Interviewer: The target is a bacterial general stress protein from the Terrabacteria group, possibly just one domain of it, and the binder is a nanobody. Both are numbered sequentially, with no antibody scheme.

Target: MVTRSTFTPVADGDALDALWERSGAEPVVLFKHDPFCSISLVAYQEVANLGRDVAVVDVARAKALAKDVAKRTGVRHESPQVIVLRDGAAAWDASHWDITANAIADALADGPATP

Starting nanobody: QVQLVESGGGSVQAGGSLRLSCAASGYTGSNFVVGWFRQAPGKEREGVAALNSNGSNTYYADSVKGRFTVSLDNAKNTVYLQMNSLKPEDTALYYCAAHFFTDGGSGDYKDETYWGQGTQVTVSA

Structure prediction before any mutation:
Amino acid sequence: MVTRSTFTPVADGDALDALWERSGAEPVVLFKHDPFCSISLVAYQEVANLGRDVAVVDVARAKALAKDVAKRTGVRHESPQVIVLRDGAAAWDASHWDITANAIADALADGPATP
Amino acid sequence: QVQLVESGGGSVQAGGSLRLSCAASGYTGSNFVVGWFRQAPGKEREGVAALNSNGSNTYYADSVKGRFTVSLDNAKNTVYLQMNSLKPEDTALYYCAAHFFTDGGSGDYKDETYWGQGTQVTVSA
Repeated sequence: MVTRSTFTPVADGDALDALWERSGAEPVVLFKHDPFCSISLVAYQEVANLGRDVAVVDVARAKALAKDVAKRTGVRHESPQVIVLRDGAAAWDASHWDITANAIADALADGPATP
Repeated sequence: QVQLVESGGGSVQAGGSLRLSCAASGYTGSNFVVGWFRQAPGKEREGVAALNSNGSNTYYADSVKGRFTVSLDNAKNTVYLQMNSLKPEDTALYYCAAHFFTDGGSGDYKDETYWGQGTQVTVSA
């Protein structure tokens, strides 16, 4: 049985700040989704099957937030795109068809080794 | 030049079925993604269903899961949306949209999206 992800919309810069802070305690999955793009719909299903909490930026409607993410992470903006944040930095990213549940799960598992 | 032609819209009673078609012409490759979108009066356009060209990866909006099925006929370059158990809330203008990729590389894609003209679906209570 696959548990679906919980998608939490990122509403503003304060929400991004909270995600960056949270990334110091646990990895954060950030999904840049364009609901008007067929590639992003297919990616959405992959991210939904991950079974994790996922922060979602709607890049069609929140263009300023998408730019802010690119500025904070140094990762070139693409759509769709997933970024895994750890300790306030992009630890991993994927775009377009590289977005799969397995790849994201691997990135979440490949973080810093246990101390 | 790629063209998408939609067909199959019409009026039905609640509980009925319709099958929409999206036929592509002018594309000779084998790598693409197609999505179905709809827009009801006074509402924003929303994604309904999508699939990639190998058929292994599909998307359905929660509101249509179990009722709608998207499928592909490669021989005819046509994508279908089978809509069963239709509800008045499904009344909308339905569009198909496609991204076509150049041959030659995994992950390559053309940044253009092609849209059909839309086909009206009206579901009466």

Where is the site?

Designer: It covers a target helix running from S38 to E46 and nearby loops carrying F36, H96 and W97. All structures and outcomes here are computed predictions, so real binding may differ.

Interviewer: What happens to binding when the nanobody carries V33→Y in CDR1 and L51→F in CDR2?

Designer: It probably improves, and this variant becomes the best design so far. Y33 keeps valine's contacts with target S38, I39 and W97 and also reaches V42, while position 51 only grazes V42 either way. The tyrosine ring plausibly covers more hydrophobic surface, but the swaps come together, so neither can take the credit.

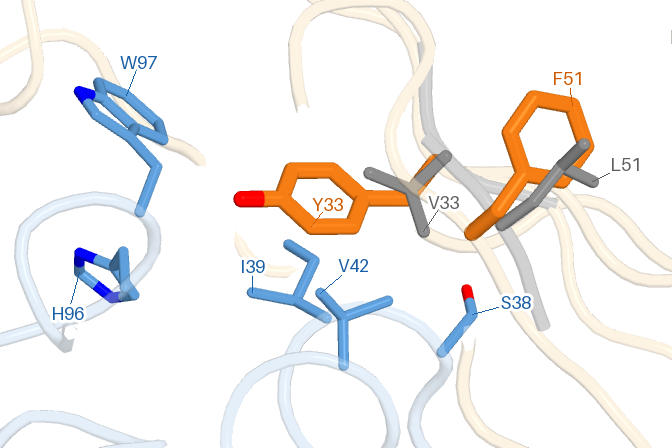
V33→Y and L51→F near target S38, I39, V42 and W97, with old side chains gray, new ones orange and target residues blue. Here and below, any dashes link polar atoms that lie close in one sampled model; the discussion ignores those that don't recur across predictions.

Interviewer: Should Y59→R in CDR2 be considered a gain-of-binding variant?

Designer: No, it is predicted to lose a great deal of binding. Y59 lies against target L41, Y44 and Q45, and with arginine the nanobody cannot be placed reliably. A flexible, charged chain may be a poor substitute for a flat ring there.

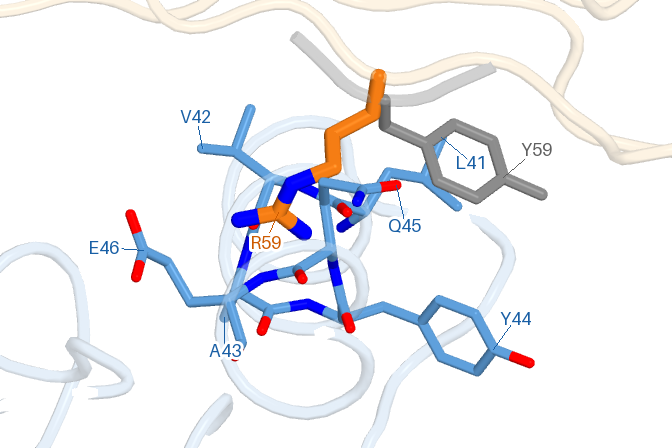
Y59→R laid onto the earlier pose, near target L41, Y44 and Q45.

Interviewer: Is A50→I, also in CDR2, favourable or unfavourable?

Designer: Strongly unfavourable, by prediction. A50 touches target L41, and isoleucine leaves no dependable binding arrangement. I infer that there is too little room for a branched side chain.

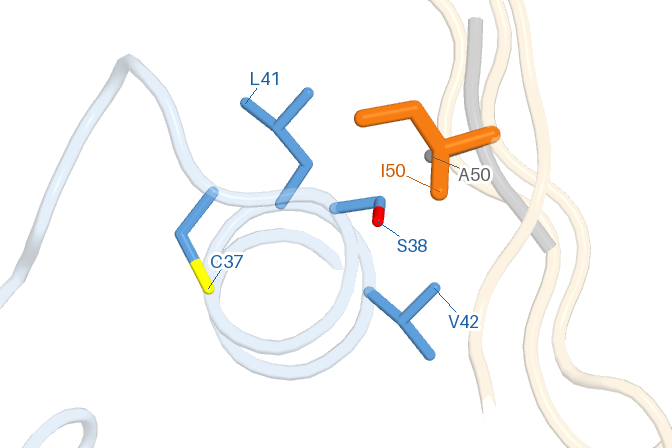
A50→I laid onto the earlier pose, near target S38, L41 and V42.

Interviewer: What does N57→R in CDR2 do to binding?

Designer: Binding probably improves, so this is now the best design so far. N57 hydrogen-bonds to target E46. Arginine stays against E46, reaches W97, and hydrogen-bonds to the target backbone at W97 and I99. Its length seems to let it span helix and loop, and its charge suits the nearby glutamate. Binder Y33 also gains a hydrogen bond to W97.

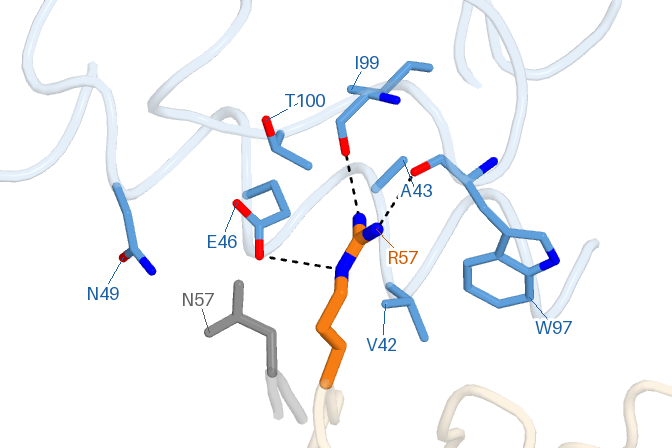
N57→R among target V42, E46, W97 and I99.

Interviewer: Does Y33→W with D103→E in CDR3 gain binding?

Designer: No, the predicted loss is large. Tryptophan touches target I39, V42 and W97 but lacks Y33's hydrogen bonds, one to W97 and one from its backbone to S38. Position 103 makes no lasting contact in either form. I suspect the bulkier ring, though this pair cannot isolate it.

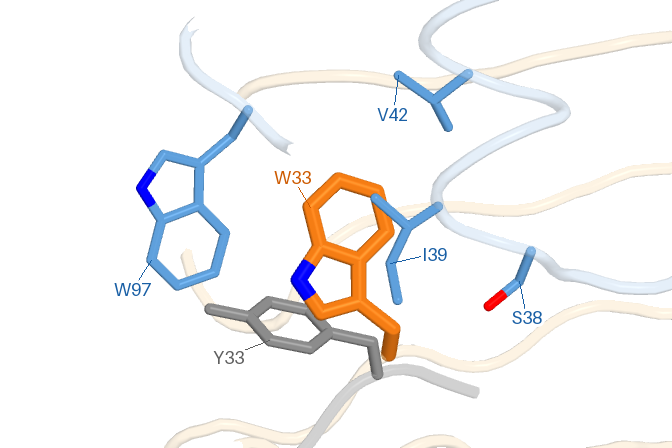
Y33→W beside target S38, I39, V42 and W97.

Interviewer: How would you rate F101→D in CDR3?

Designer: Unfavourable in the prediction. F101 nestles against target I39, H96 and W97, whereas aspartate keeps only W97. A short, charged side chain probably leaves this largely hydrophobic patch poorly covered.

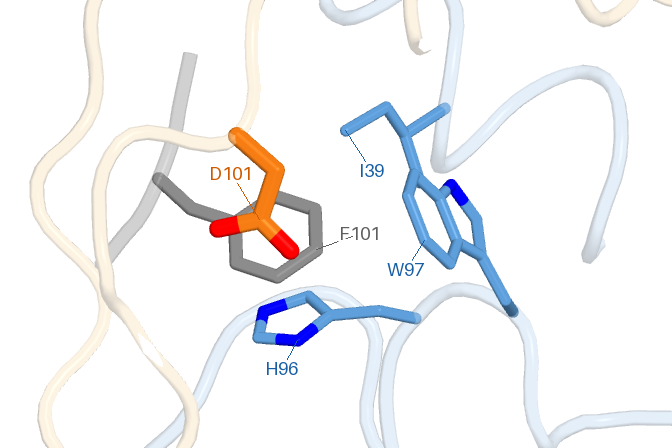
F101→D beside target I39, H96 and W97.

Interviewer: What happens with D103→N?

Designer: Binding probably stays level, and the swap is not kept. Neither residue holds a contact with the target, which may be why removing the charge matters little.

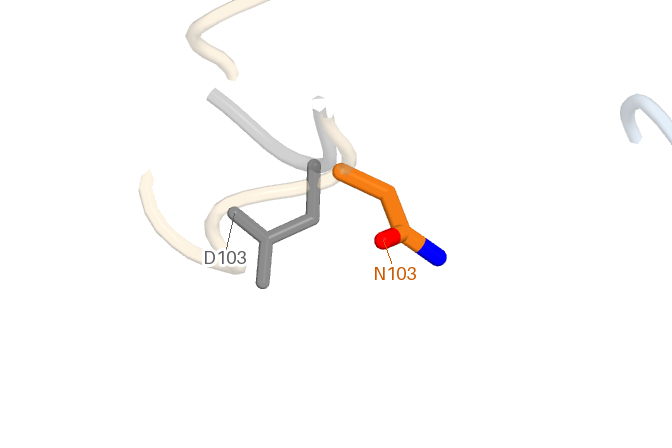
D103→N, with no target residue close enough to be drawn.

Interviewer: Is Y33→L with D103→L a gain-of-binding variant?

Designer: No, it is expected to lose binding heavily. Leucine touches target S38, I39, V42 and W97 but loses tyrosine's hydrogen bonds, and L103 stays clear of the target. Hydrophobic contact alone may not suffice at 33, although the second swap could contribute.

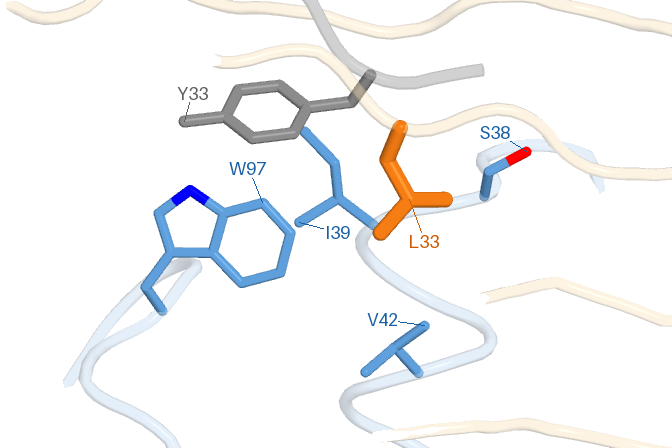
Y33→L beside target S38, I39, V42 and W97.

Interviewer: Is A50→L with F101→T favourable or unfavourable?

Designer: Very unfavourable, as modelled. No convincing complex emerges. A50 sits against target S38 and L41, where leucine may crowd the helix, and threonine offers I39, H96 and W97 less surface than phenylalanine does. Either could be responsible.

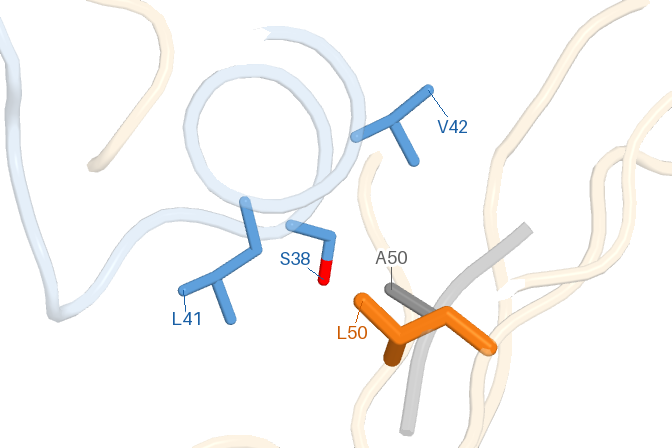
A50→L near target S38, L41 and V42.

Interviewer: How does binding respond to R57→Q?

Designer: It probably deteriorates. Glutamine touches target V42 and E46 but loses W97 and the hydrogen bonds to the loop's backbone. Shorter and uncharged, it apparently cannot bridge helix and loop.

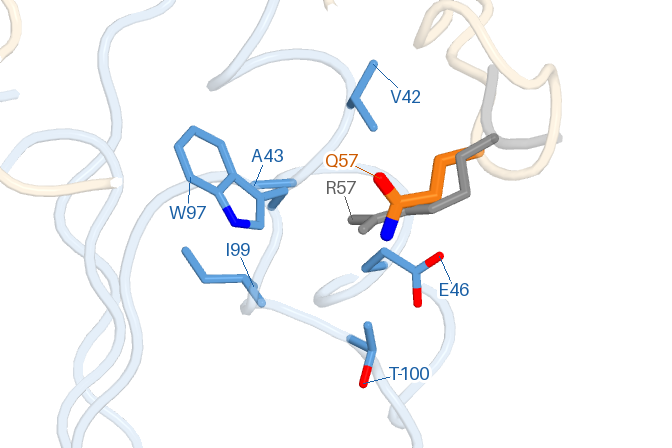
R57→Q among target V42, E46, W97 and I99.

Interviewer: Would R57→Y count as a gain?

Designer: No, it is a large predicted loss, and the nanobody's placement becomes uncertain. A rigid ring probably cannot follow arginine's path to the target backbone at W97 and I99, and it offers E46 no opposite charge.

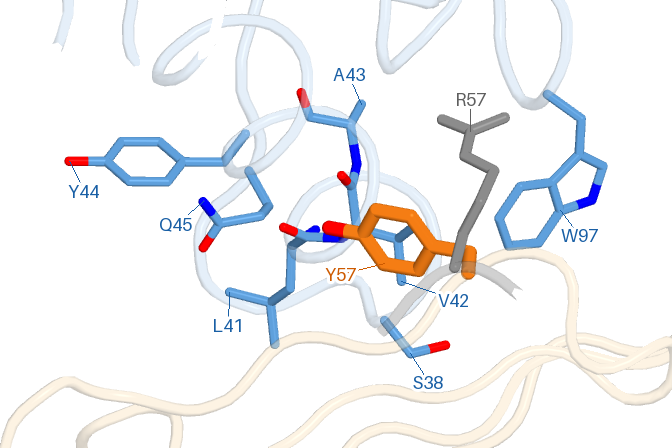
R57→Y laid onto the earlier pose, near target V42, Q45 and W97.

Interviewer: What is the verdict on Y33→R?

Designer: It looks unfavourable for predicted binding. Arginine still touches target I39 and W97, but the hydrogen bonds to S38 and W97 go. Placing a charge against those hydrophobic side chains may add to the cost.

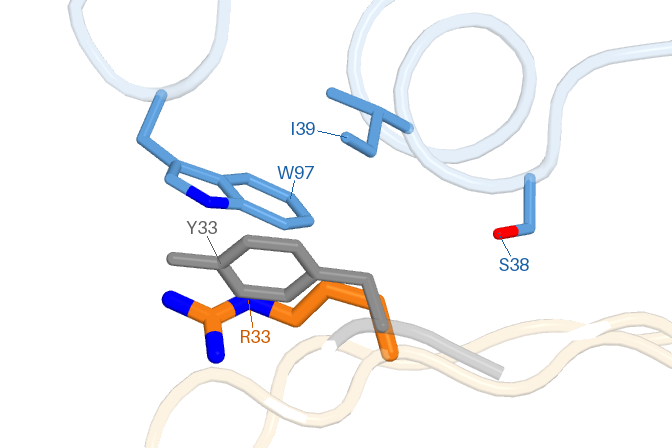
Y33→R beside target S38, I39 and W97.

Interviewer: What happens when the nanobody carries Y33→F?

Designer: Binding probably weakens. The ring touches target S38, I39, V42 and W97, but Y33's hydrogen bonds disappear, and binder F101 loses target H96. Since only the hydroxyl is removed, that group seems to matter, perhaps by positioning the ring.

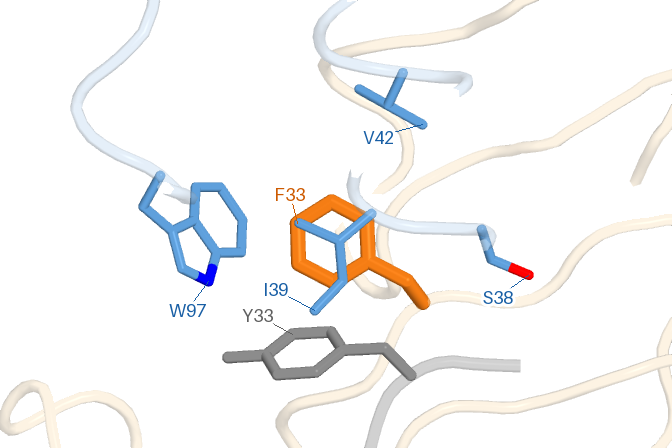
Y33→F beside target S38, I39, V42 and W97.

Interviewer: Does F51→G with R57→W gain binding?

Designer: No, predicted binding falls sharply, with no trustworthy arrangement to inspect. Tryptophan removes the arginine that links target E46 to the W97 loop. F51 only brushes V42 and W97, but glycine could loosen CDR2, so the causes cannot be separated.

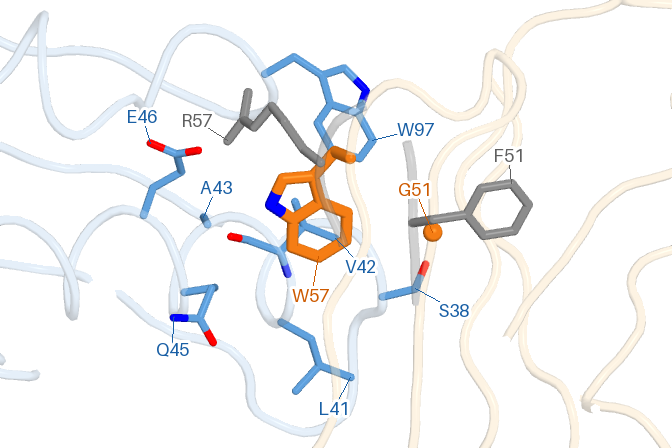
R57→W and F51→G laid onto the earlier pose, near target V42, E46 and W97.

Interviewer: Is A50→L with F51→I favourable or unfavourable?

Designer: The prediction is strongly unfavourable, and the binding position is unresolved. A50 is close against target S38 and L41 while F51 is peripheral, so I suspect crowding at 50, without proof from this pair.

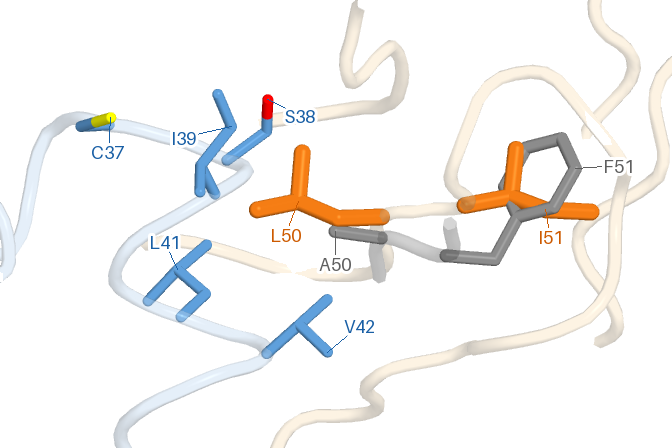
A50→L and F51→I laid onto the earlier pose, near target S38, L41 and V42.

Interviewer: And what does A50→L do alone?

Designer: Binding probably deteriorates severely, again without a credible complex. Leucine here is enough for a large loss, so those paired variants say little about F101→T or F51→I. As with isoleucine, the gap beside target S38 and L41 seems too narrow.

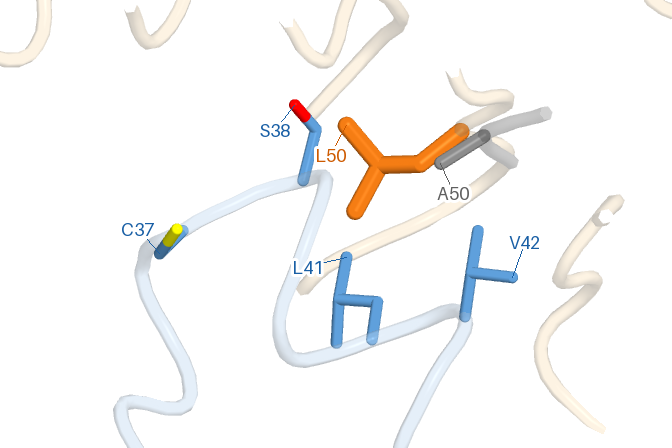
A50→L laid onto the earlier pose, near target C37, S38, L41 and V42.

Interviewer: Should F51→L with F101→L be considered a gain-of-binding variant?

Designer: Yes, it is predicted to gain binding and becomes the best design so far. Position 51 returns to its starting leucine, just skimming target V42. L101 keeps phenylalanine's contacts with I39, H96 and W97. Binder Y33 regains close contact with S38 and V42, and binder G35's backbone hydrogen-bonds to S38. A smaller hydrophobic residue may let the nanobody settle against the helix, but neither swap is isolated. Y33 also loses its hydrogen bond to W97, so that bond cannot fully explain the preference for tyrosine.

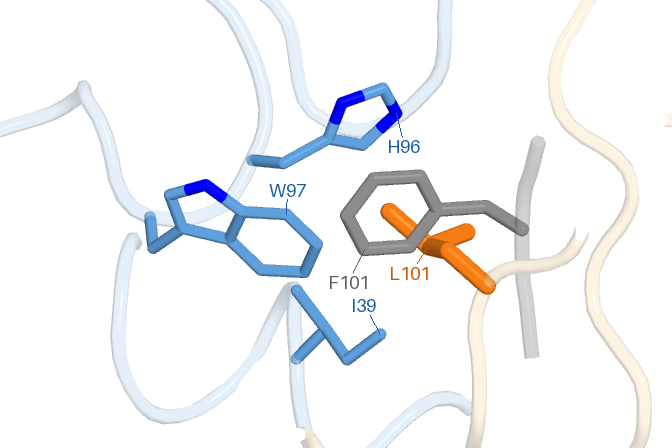
F101→L beside target I39, H96 and W97.

Interviewer: Is A50→F favourable or unfavourable?

Designer: Heavily unfavourable, by prediction, with no reliable fit to the target. A ring presumably overfills the space that alanine occupies beside target S38 and L41.

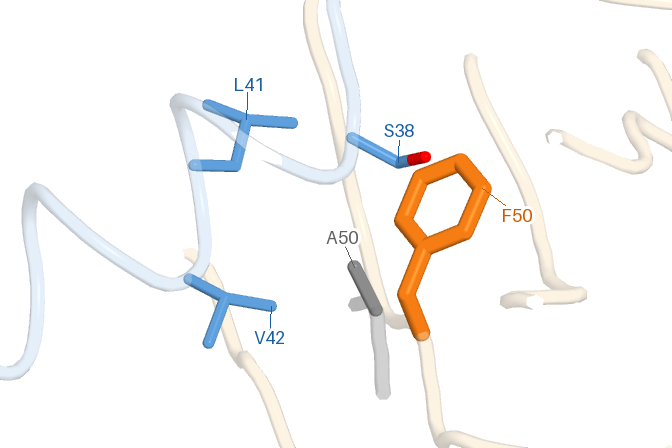
A50→F near target S38, L41 and V42.

Interviewer: Which design comes out best overall?

Designer: The one carrying V33→Y, N57→R and F101→L. It is predicted to bind far better than the start, and its interface is modelled with confidence.

Its sequence is: QVQLVESGGGSVQAGGSLRLSCAASGYTGSNFYVGWFRQAPGKEREGVAALNSNGSRTYYADSVKGRFTVSLDNAKNTVYLQMNSLKPEDTALYYCAAHFLTDGGSGDYKDETYWGQGTQVTVSA

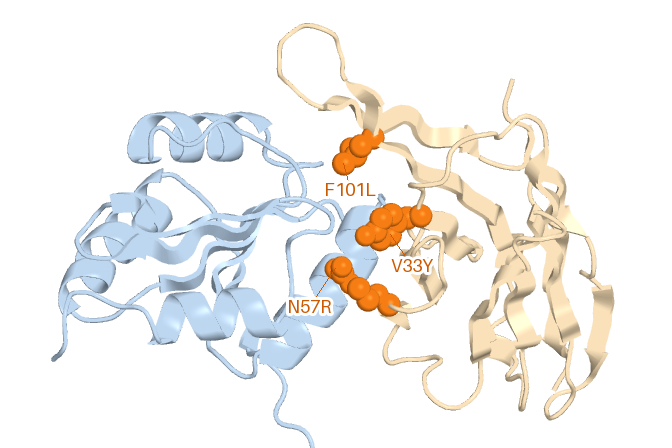
The whole final complex, with the target pale blue, the binder pale orange and side chains that differ from the start as orange spheres.

Interviewer: So what does this target want from a binder?

Designer: The predictions favor covering the helix and the neighbouring W97 loop together. At binder position 33, they prefer tyrosine against target S38, I39, V42 and W97. At 57, they prefer a long, positive arginine, which in the best design forms a salt bridge with target E46 and a hydrogen bond to W97's backbone. Position 101 suits a hydrophobic residue such as leucine against target I39, H96 and W97. Position 50 should stay as small as alanine, and Y59 is worth keeping against target L41, Y44 and Q45.

Other contacts look supportive but are untested by swaps. Binder F37 meets target F36, C37 and L41, binder G35 and H99 hydrogen-bond to target S38, and binder E44, D62 and D108 pair with target R61, R4 and R76, respectively. Positions 51 and 103 offer little direct contact.

The predictions argue against bulk at 50, glutamine or aromatic rings at 57, arginine at 33 or 59, aspartate at 101, and removing the hydroxyl from Y33.